Substitutions in a nanobody directed against a phage XkdN-like protein

The target, a phage XkdN-like protein from the Terrabacteria group, had the sequence: MNKEQQKRLTLADVVAKKQAREKDAKKTQELNIGSYDMYILVKKLDDELFSYLNEKYKDDEMGMINRIVYECVVDPKLKDEKTQETLGITCEPSQIINETVKAVFPSVKERGGIATEILNLSDLAKGGVSVVQHIKN

The starting nanobody had the sequence: QVQLQESGGGLVQAGGSLRLSCAASGTPIITFNVGWYRQAPGKERELVAGITWQGRTNYADSVKSRFTISRDNAKNTVYLQMNSLKPEDTAVYYCAAGPFYEGPMDYWGQGTQVTVSS

Predicted starting complex, target first:
Amino acid sequence: MNKEQQKRLTLADVVAKKQAREKDAKKTQELNIGSYDMYILVKKLDDELFSYLNEKYKDDEMGMINRIVYECVVDPKLKDEKTQETLGITCEPSQIINETVKAVFPSVKERGGIATEILNLSDLAKGGVSVVQHIKN
Amino acid sequence: QVQLQESGGGLVQAGGSLRLSCAASGTPIITFNVGWYRQAPGKERELVAGITWQGRTNYADSVKSRFTISRDNAKNTVYLQMNSLKPEDTAVYYCAAGPFYEGPMDYWGQGTQVTVSS
Repeated sequence: MNKEQQKRLTLADVVAKKQAREKDAKKTQELNIGSYDMYILVKKLDDELFSYLNEKYKDDEMGMINRIVYECVVDPKLKDEKTQETLGITCEPSQIINETVKAVFPSVKERGGIATEILNLSDLAKGGVSVVQHIKN
Repeated sequence: QVQLQESGGGLVQAGGSLRLSCAASGTPIITFNVGWYRQAPGKERELVAGITWQGRTNYADSVKSRFTISRDNAKNTVYLQMNSLKPEDTAVYYCAAGPFYEGPMDYWGQGTQVTVSS
């Protein structure tokens, strides 16, 4: 198709896109975790959550990494209270996320790698906006 | 394998501008801390500007307000906009990158020459 077939966005297009994005947001990715010789399931990090975490953790890079892992690892279920009890998480509430993630993934390189793959899976770079330029107006 | 390719160098008169590009391949640049370094003859390589994976920027005092580092994730490219160039900015400019969870810059480009004439 050539550039002359670029179309204006319609409400029907918006609705179709919204439905497709909702299905895509539920997709998971398997990640091999070498220390376990097993895989985990992760999901995408949406761009609004990324922006929120980036501000919340502006002075705490490792905290942001741990929070991305906590939010986006689907299996094992890190947020489940039974999981945390089984792992023996006994810390102040403000440290539950860090301690849970570190208990499952004690290596900094491992947590960084998981967060990297979550970010790679996430479509954070898509969607530029530019002025439509017509050569002859 | 991560590869970095610089472009945009050249000869420019003092007061002029250049924009350097660092195109990355092999992985999304959003997962890296990226820096521009420069080395003039007889001098040590120095950091000029950096941008972290979180988007935070830092600059050497000698280039503050004149140079701007930016990142375009869709093009997988980091830029260095260099304005109000001075002869002392003459150097080979290198792009370097490292994964945000590791300390060292493991990947380096080949360098691009910037020459500022008076």

Residues were numbered sequentially along each chain, without an antibody numbering scheme. All structures and binding outcomes came from computation, and none was tested experimentally.

The site was largely helical. The target's Met64, Ile65, Ile68 and Leu119 formed a hydrophobic patch, flanked by Asn54, Lys58 and Glu61 on one side and by the stretch from Lys109 to Ala125 on the other. The nanobody met it through CDR1, CDR2, CDR3 and the framework residue Asn73. Each round altered the current lead, initially the starting design, and was compared with it.

(1) The substitutions P28L, F100W and Y101E were predicted to impair binding severely, and no reliable complex emerged. In CDR1, Pro28 had rested on the target's Asn120, while in CDR3, Phe100 had covered its Ile65 and Leu119, and Tyr101 its Lys109, Gly112 and Gly113. A bulkier ring or a carboxylate may have fitted these surfaces poorly.

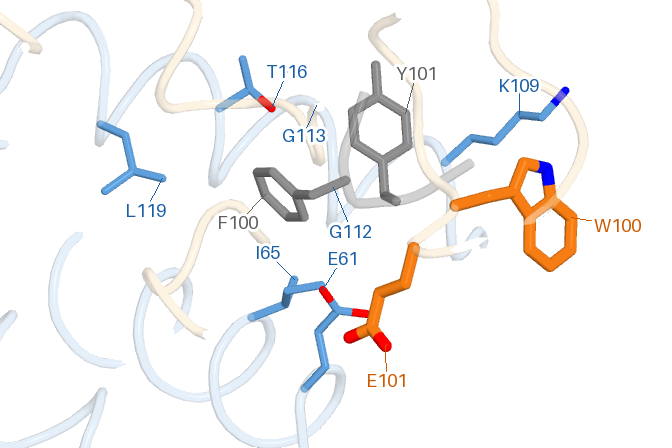
F100W and Y101E overlaid on the earlier pose near target Ile65, Lys109 and Leu119, with old side chains gray, new ones orange and target residues blue. In every panel, a dashed line is a polar contact in that particular model; the text follows the consensus of the predictions, so the two can differ.

(2) With P28R, Q54R and R56W, predicted affinity was higher, and this variant became the current lead. Arg28 added hydrogen bonds to the target backbone at Leu119, Asn120 and Ser122. In CDR2, Arg54 kept the glutamine's contacts with target Asn54 and Met64, while adding a salt bridge to Glu61 and hydrogen bonds to the backbone of Asn54 and Tyr57. Trp56 gave up the old arginine's hydrogen bonds and lay against target Asn54. Both new arginines plausibly helped, although no substitution was isolated.

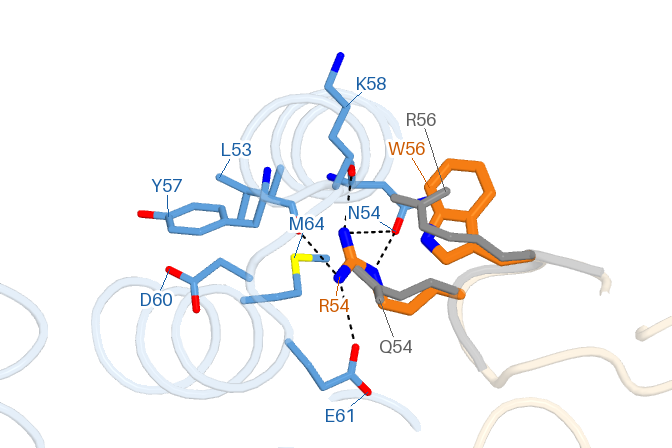
Q54R and R56W beside target Asn54, Tyr57, Lys58, Glu61 and Met64.

(3) A variant carrying F100Y, Y101N and E102K in CDR3 was predicted to bind far more weakly and could not be placed with confidence. Phe100 had contacted the target's Ile65, Ala115, Thr116 and Leu119, a mostly nonpolar setting that may not suit a hydroxyl. Asn101 removed a ring, and Lys102 put a positive charge where glutamate had grazed target Lys109.

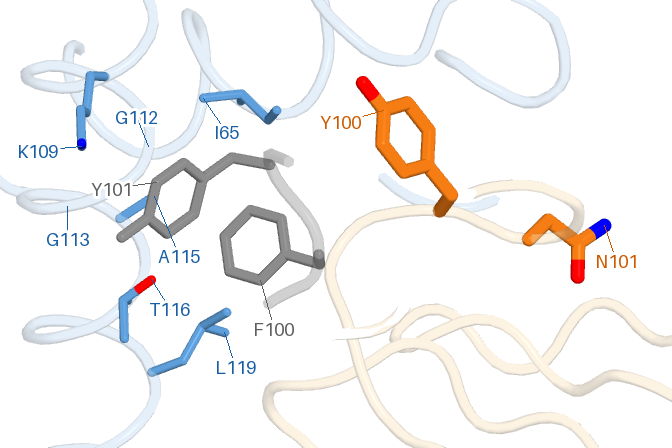
F100Y and Y101N overlaid on the earlier pose near target Ile65, Lys109, Gly112 and Leu119.

(4) Together, W53M, R54S and F100V lowered predicted affinity sharply, leaving the binding mode unresolved. Trp53 in CDR2 had spanned the target's Phe50, Met64, Ile65, Ile68 and Leu119 and hydrogen-bonded to Glu61. All three replacements were smaller, so they probably stripped away both hydrophobic coverage and the polar links to Glu61.

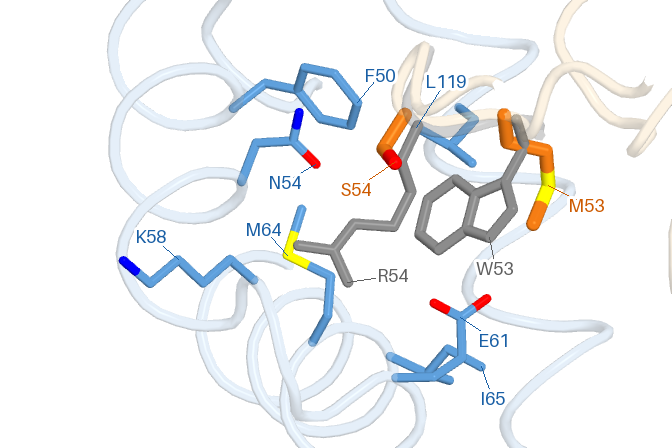
W53M and R54S overlaid on the earlier pose near target Phe50, Asn54, Glu61 and Met64.

(5) On its own, F32L in CDR1 was predicted to impair binding greatly, with no dependable placement of the nanobody. Phe32 had made no persistent contact with the target, so the contacts did not explain the result. An effect on loop shape was possible.

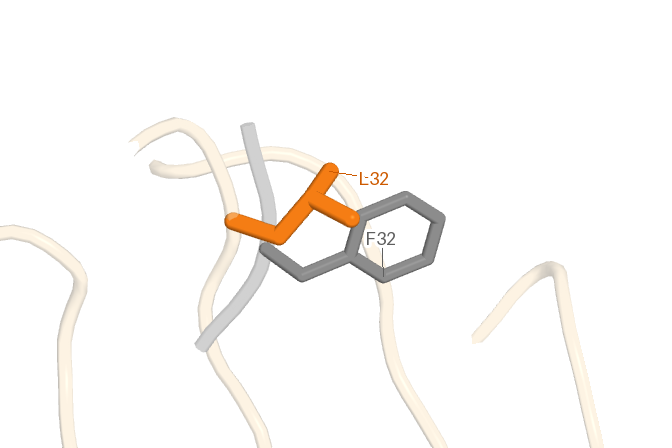
F32L, with no target residue close enough to be drawn.

(6) The single substitution R54Y gave much lower predicted affinity and no credible complex. Tyrosine could not form the salt bridge to target Glu61, and its rigid ring was unlikely to reproduce arginine's hydrogen bonds to the target backbone.

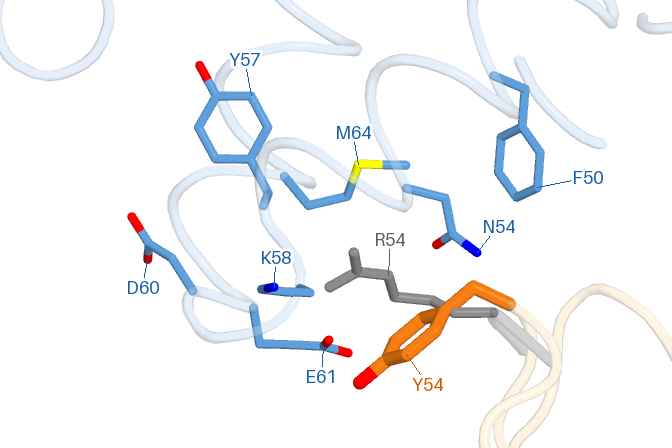
R54Y overlaid on the earlier pose near target Asn54, Tyr57, Glu61 and Met64.

(7) Combining T31I, R54Q and Y101L was predicted to weaken binding greatly, and the pose became uncertain. Thr31 in CDR1 had lain against the target's Thr116 and Leu119, and Tyr101 against its Lys109 and Gly112. Glutamine at position 54 forfeited the salt bridge but had supported a pose in the starting design, so the other substitutions may have contributed.

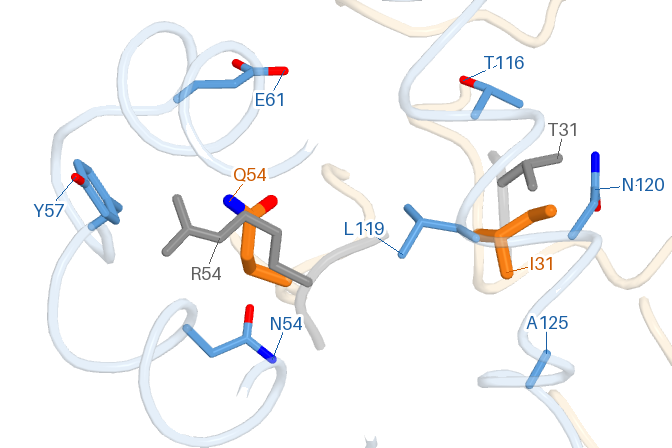
R54Q and T31I near target Asn54, Glu61, Thr116 and Leu119.

(8) Predicted affinity fell steeply with R28N, W53H and Y101H, which yielded no trustworthy pose. Asparagine probably lacked the reach of Arg28 toward the target backbone around Asn120. Histidine offered a smaller, more polar ring than either Trp53, on the hydrophobic patch, or Tyr101.

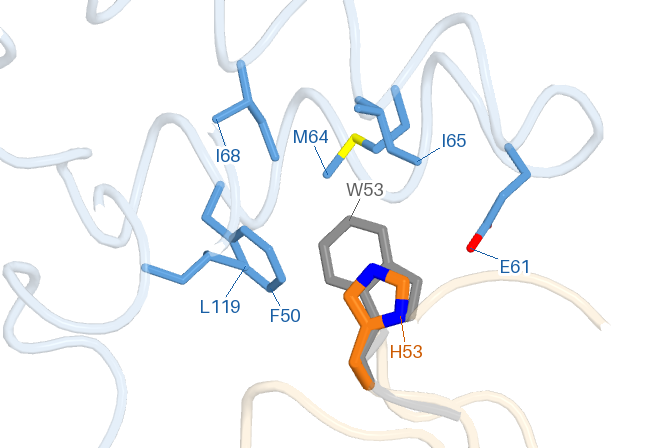
W53H overlaid on the earlier pose near target Phe50, Glu61, Met64, Ile65, Ile68 and Leu119.

(9) The set I30T, T31S and R54Y was predicted to bind much more weakly, without a settled orientation. The CDR1 substitutions trimmed nonpolar groups from side chains that had touched the target's Leu124, Thr116 and Leu119. Their cost was unclear, since R54Y alone had produced a similar outcome.

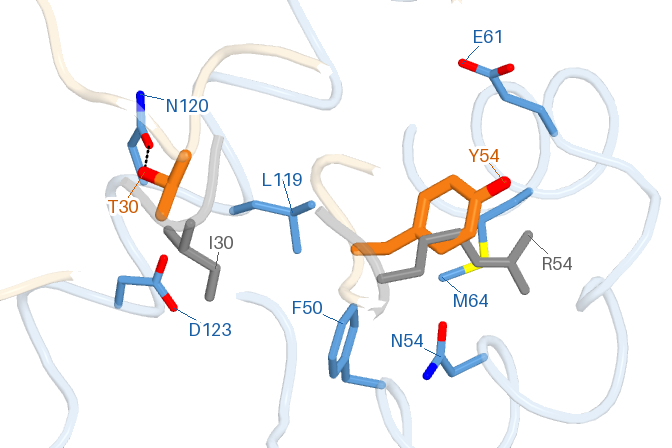
R54Y and I30T near target Phe50, Asn54, Glu61 and Leu119.

(10) Pairing R54F with Y101G was predicted to impair binding heavily, and no convincing complex was obtained. Phenylalanine had neither charge nor a hydrogen-bonding side chain to offer target Glu61 and Asn54. Glycine removed the ring that had covered target Lys109 and Gly112, and may also have loosened CDR3.

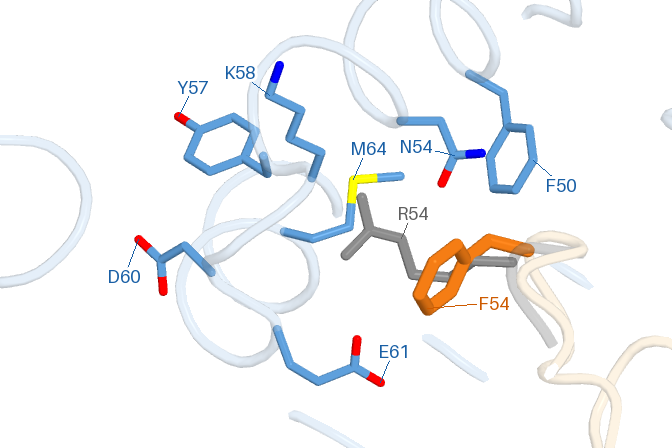
R54F overlaid on the earlier pose near target Asn54, Tyr57, Glu61 and Met64.

(11) With G98K in CDR3, the nanobody was predicted to bind more tightly and became the current lead. Neither glycine nor lysine contacted the target consistently. Nearby, Tyr101 gained contact with target Thr116 and Phe100 lost contact with Ala115, suggesting an indirect effect through loop conformation.

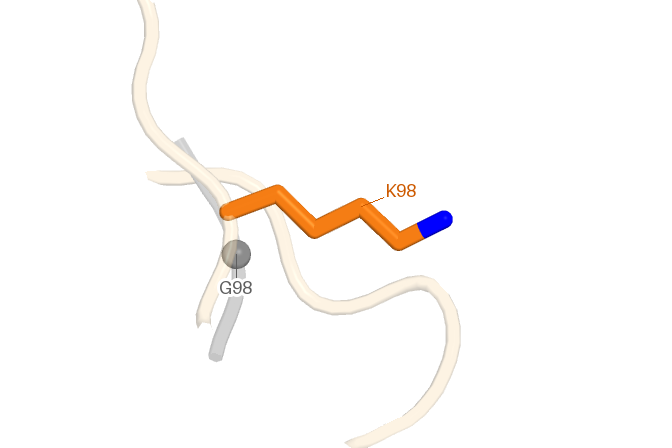
G98K, with no target residue near enough to appear.

(12) Reversing a charge with R54E made predicted affinity far lower and left no reliable pose. A carboxylate in place of the arginine would be expected to repel target Glu61, and it could not donate hydrogen bonds to backbone carbonyls.

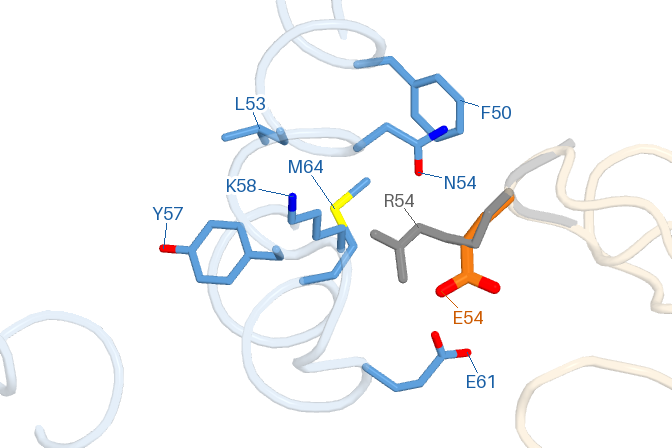
R54E overlaid on the earlier pose near target Asn54, Tyr57, Lys58 and Glu61.

(13) The pair R28K and R54N was predicted to bind far more weakly. Lys28 preserved the arginine's contacts with target Asn120. The binder's Asn54 still engaged target Asn54 and Met64, but lost the Glu61 salt bridge and the hydrogen bonds to the target backbone. Trp53 also lost target Phe50, while Tyr101 gained Lys109. Position 54 was therefore the likelier cause.

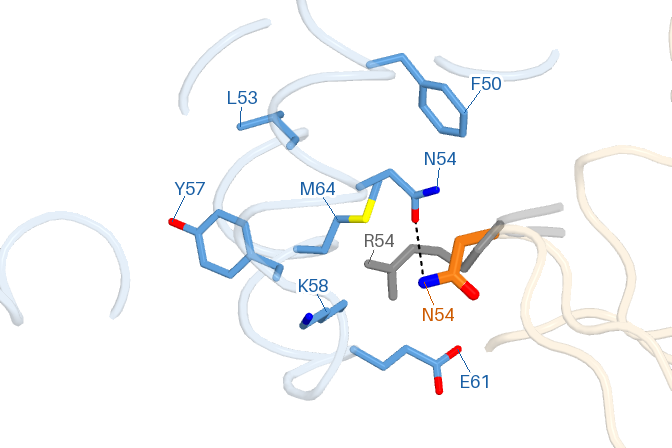
R54N beside target Asn54, Tyr57, Glu61 and Met64.

(14) Introduced together, F32L and P99Y were predicted to improve binding and were carried into the current lead. In CDR3, Tyr99 packed against target Thr116, which proline had not engaged, while Tyr101 lost that contact. Leu32 stayed off the target, but CDR1 contacts shifted: Thr27 hydrogen-bonded to target Asn120, Arg28 now bonded to that residue through its own backbone, and Ile30 reached Phe50. Given round 5, the effect of F32L apparently depended on context, perhaps on Lys98 or Tyr99.

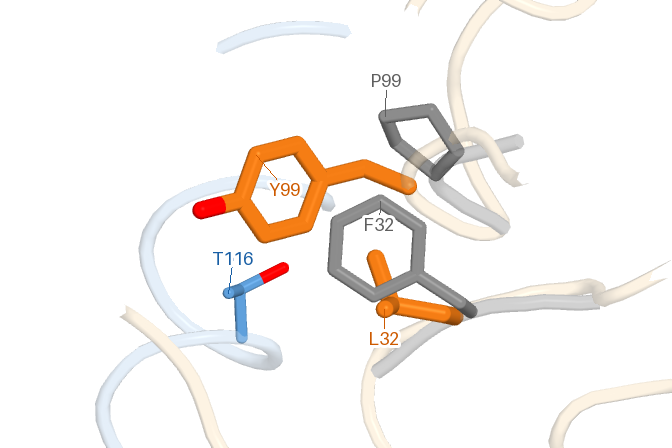
P99Y and F32L, shown with target Thr116.

(15) For I30F, R54K and F100L, predicted affinity was much lower and the complex was poorly defined. Phe30 may have crowded the space beside target Phe50 and Leu124, and Leu100 offered less surface to Ile65 and Leu119. Lys54 kept the positive charge but lacked arginine's branched set of hydrogen-bond donors. These effects could not be separated.

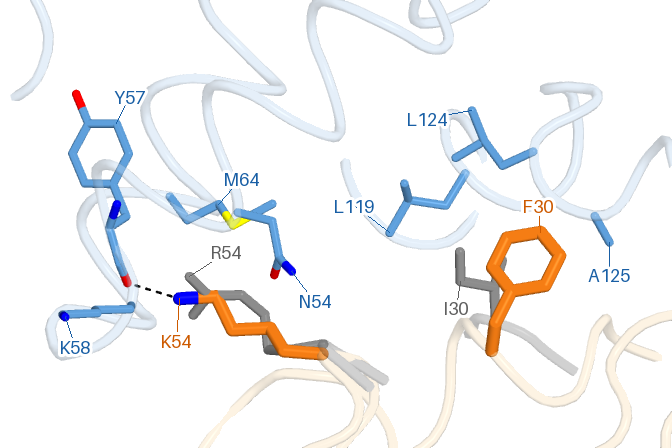
R54K and I30F near target Asn54, Tyr57, Met64 and Leu124.

(16) Replacing two tyrosines through Y99H and Y101N was predicted to impair binding severely. His99 did not maintain contact with target Thr116, and Asn101 touched only Gly112, losing Lys109 and Gly113. Broad rings probably suited this helix face because its glycines left a flat surface exposed.

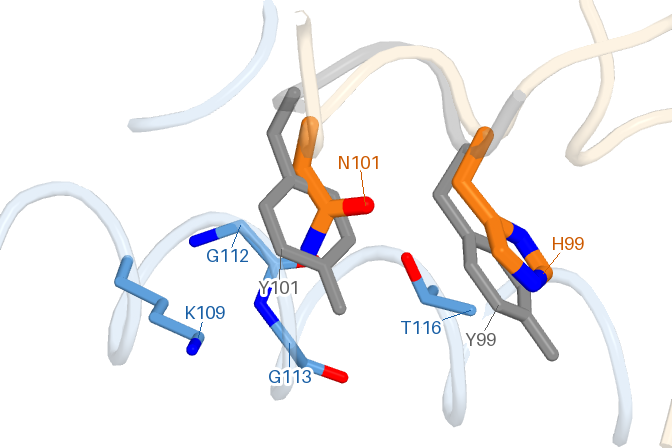
Y101N and Y99H beside target Lys109, Gly112, Gly113 and Thr116.

The best design came from round 14 and carried P28R, F32L, Q54R, R56W, G98K and P99Y. It was predicted to bind far more tightly than the starting nanobody, although confidence in its modelled interface was only moderate.

Its sequence was: QVQLQESGGGLVQAGGSLRLSCAASGTRIITLNVGWYRQAPGKERELVAGITWRGWTNYADSVKSRFTISRDNAKNTVYLQMNSLKPEDTAVYYCAAKYFYEGPMDYWGQGTQVTVSS

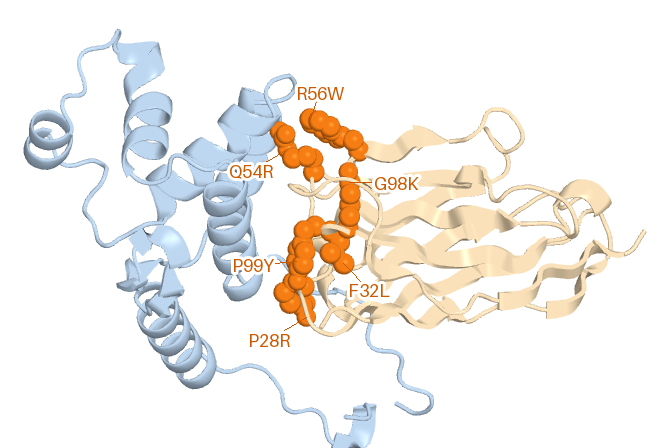
The whole final complex, with the target pale blue, the binder pale orange and side chains that differ from the start as orange spheres.

The predictions favored large aromatic residues at binder positions 53 and 100, with tryptophan and phenylalanine covering the target's hydrophobic patch around Ile65 and Leu119. At position 54 they favored arginine, which paired with target Glu61 while hydrogen-bonding to Asn54 and the nearby backbone. Tyrosines at 99 and 101 suited the target helix from Lys109 to Thr116. In CDR1, the preferred arrangement had Thr27 and Arg28 bonding to target Asn120, with Ile30 and Thr31 supplying compact packing. Lys98 appeared to help indirectly, whereas Leu32 was accepted only alongside Lys98 and Tyr99.

The clearest choices to avoid were an acidic or aromatic residue at position 54 and F32L in isolation. Smaller or more polar replacements at 53, 99, 100 and 101 were also disfavored, although that evidence came only from combined substitutions.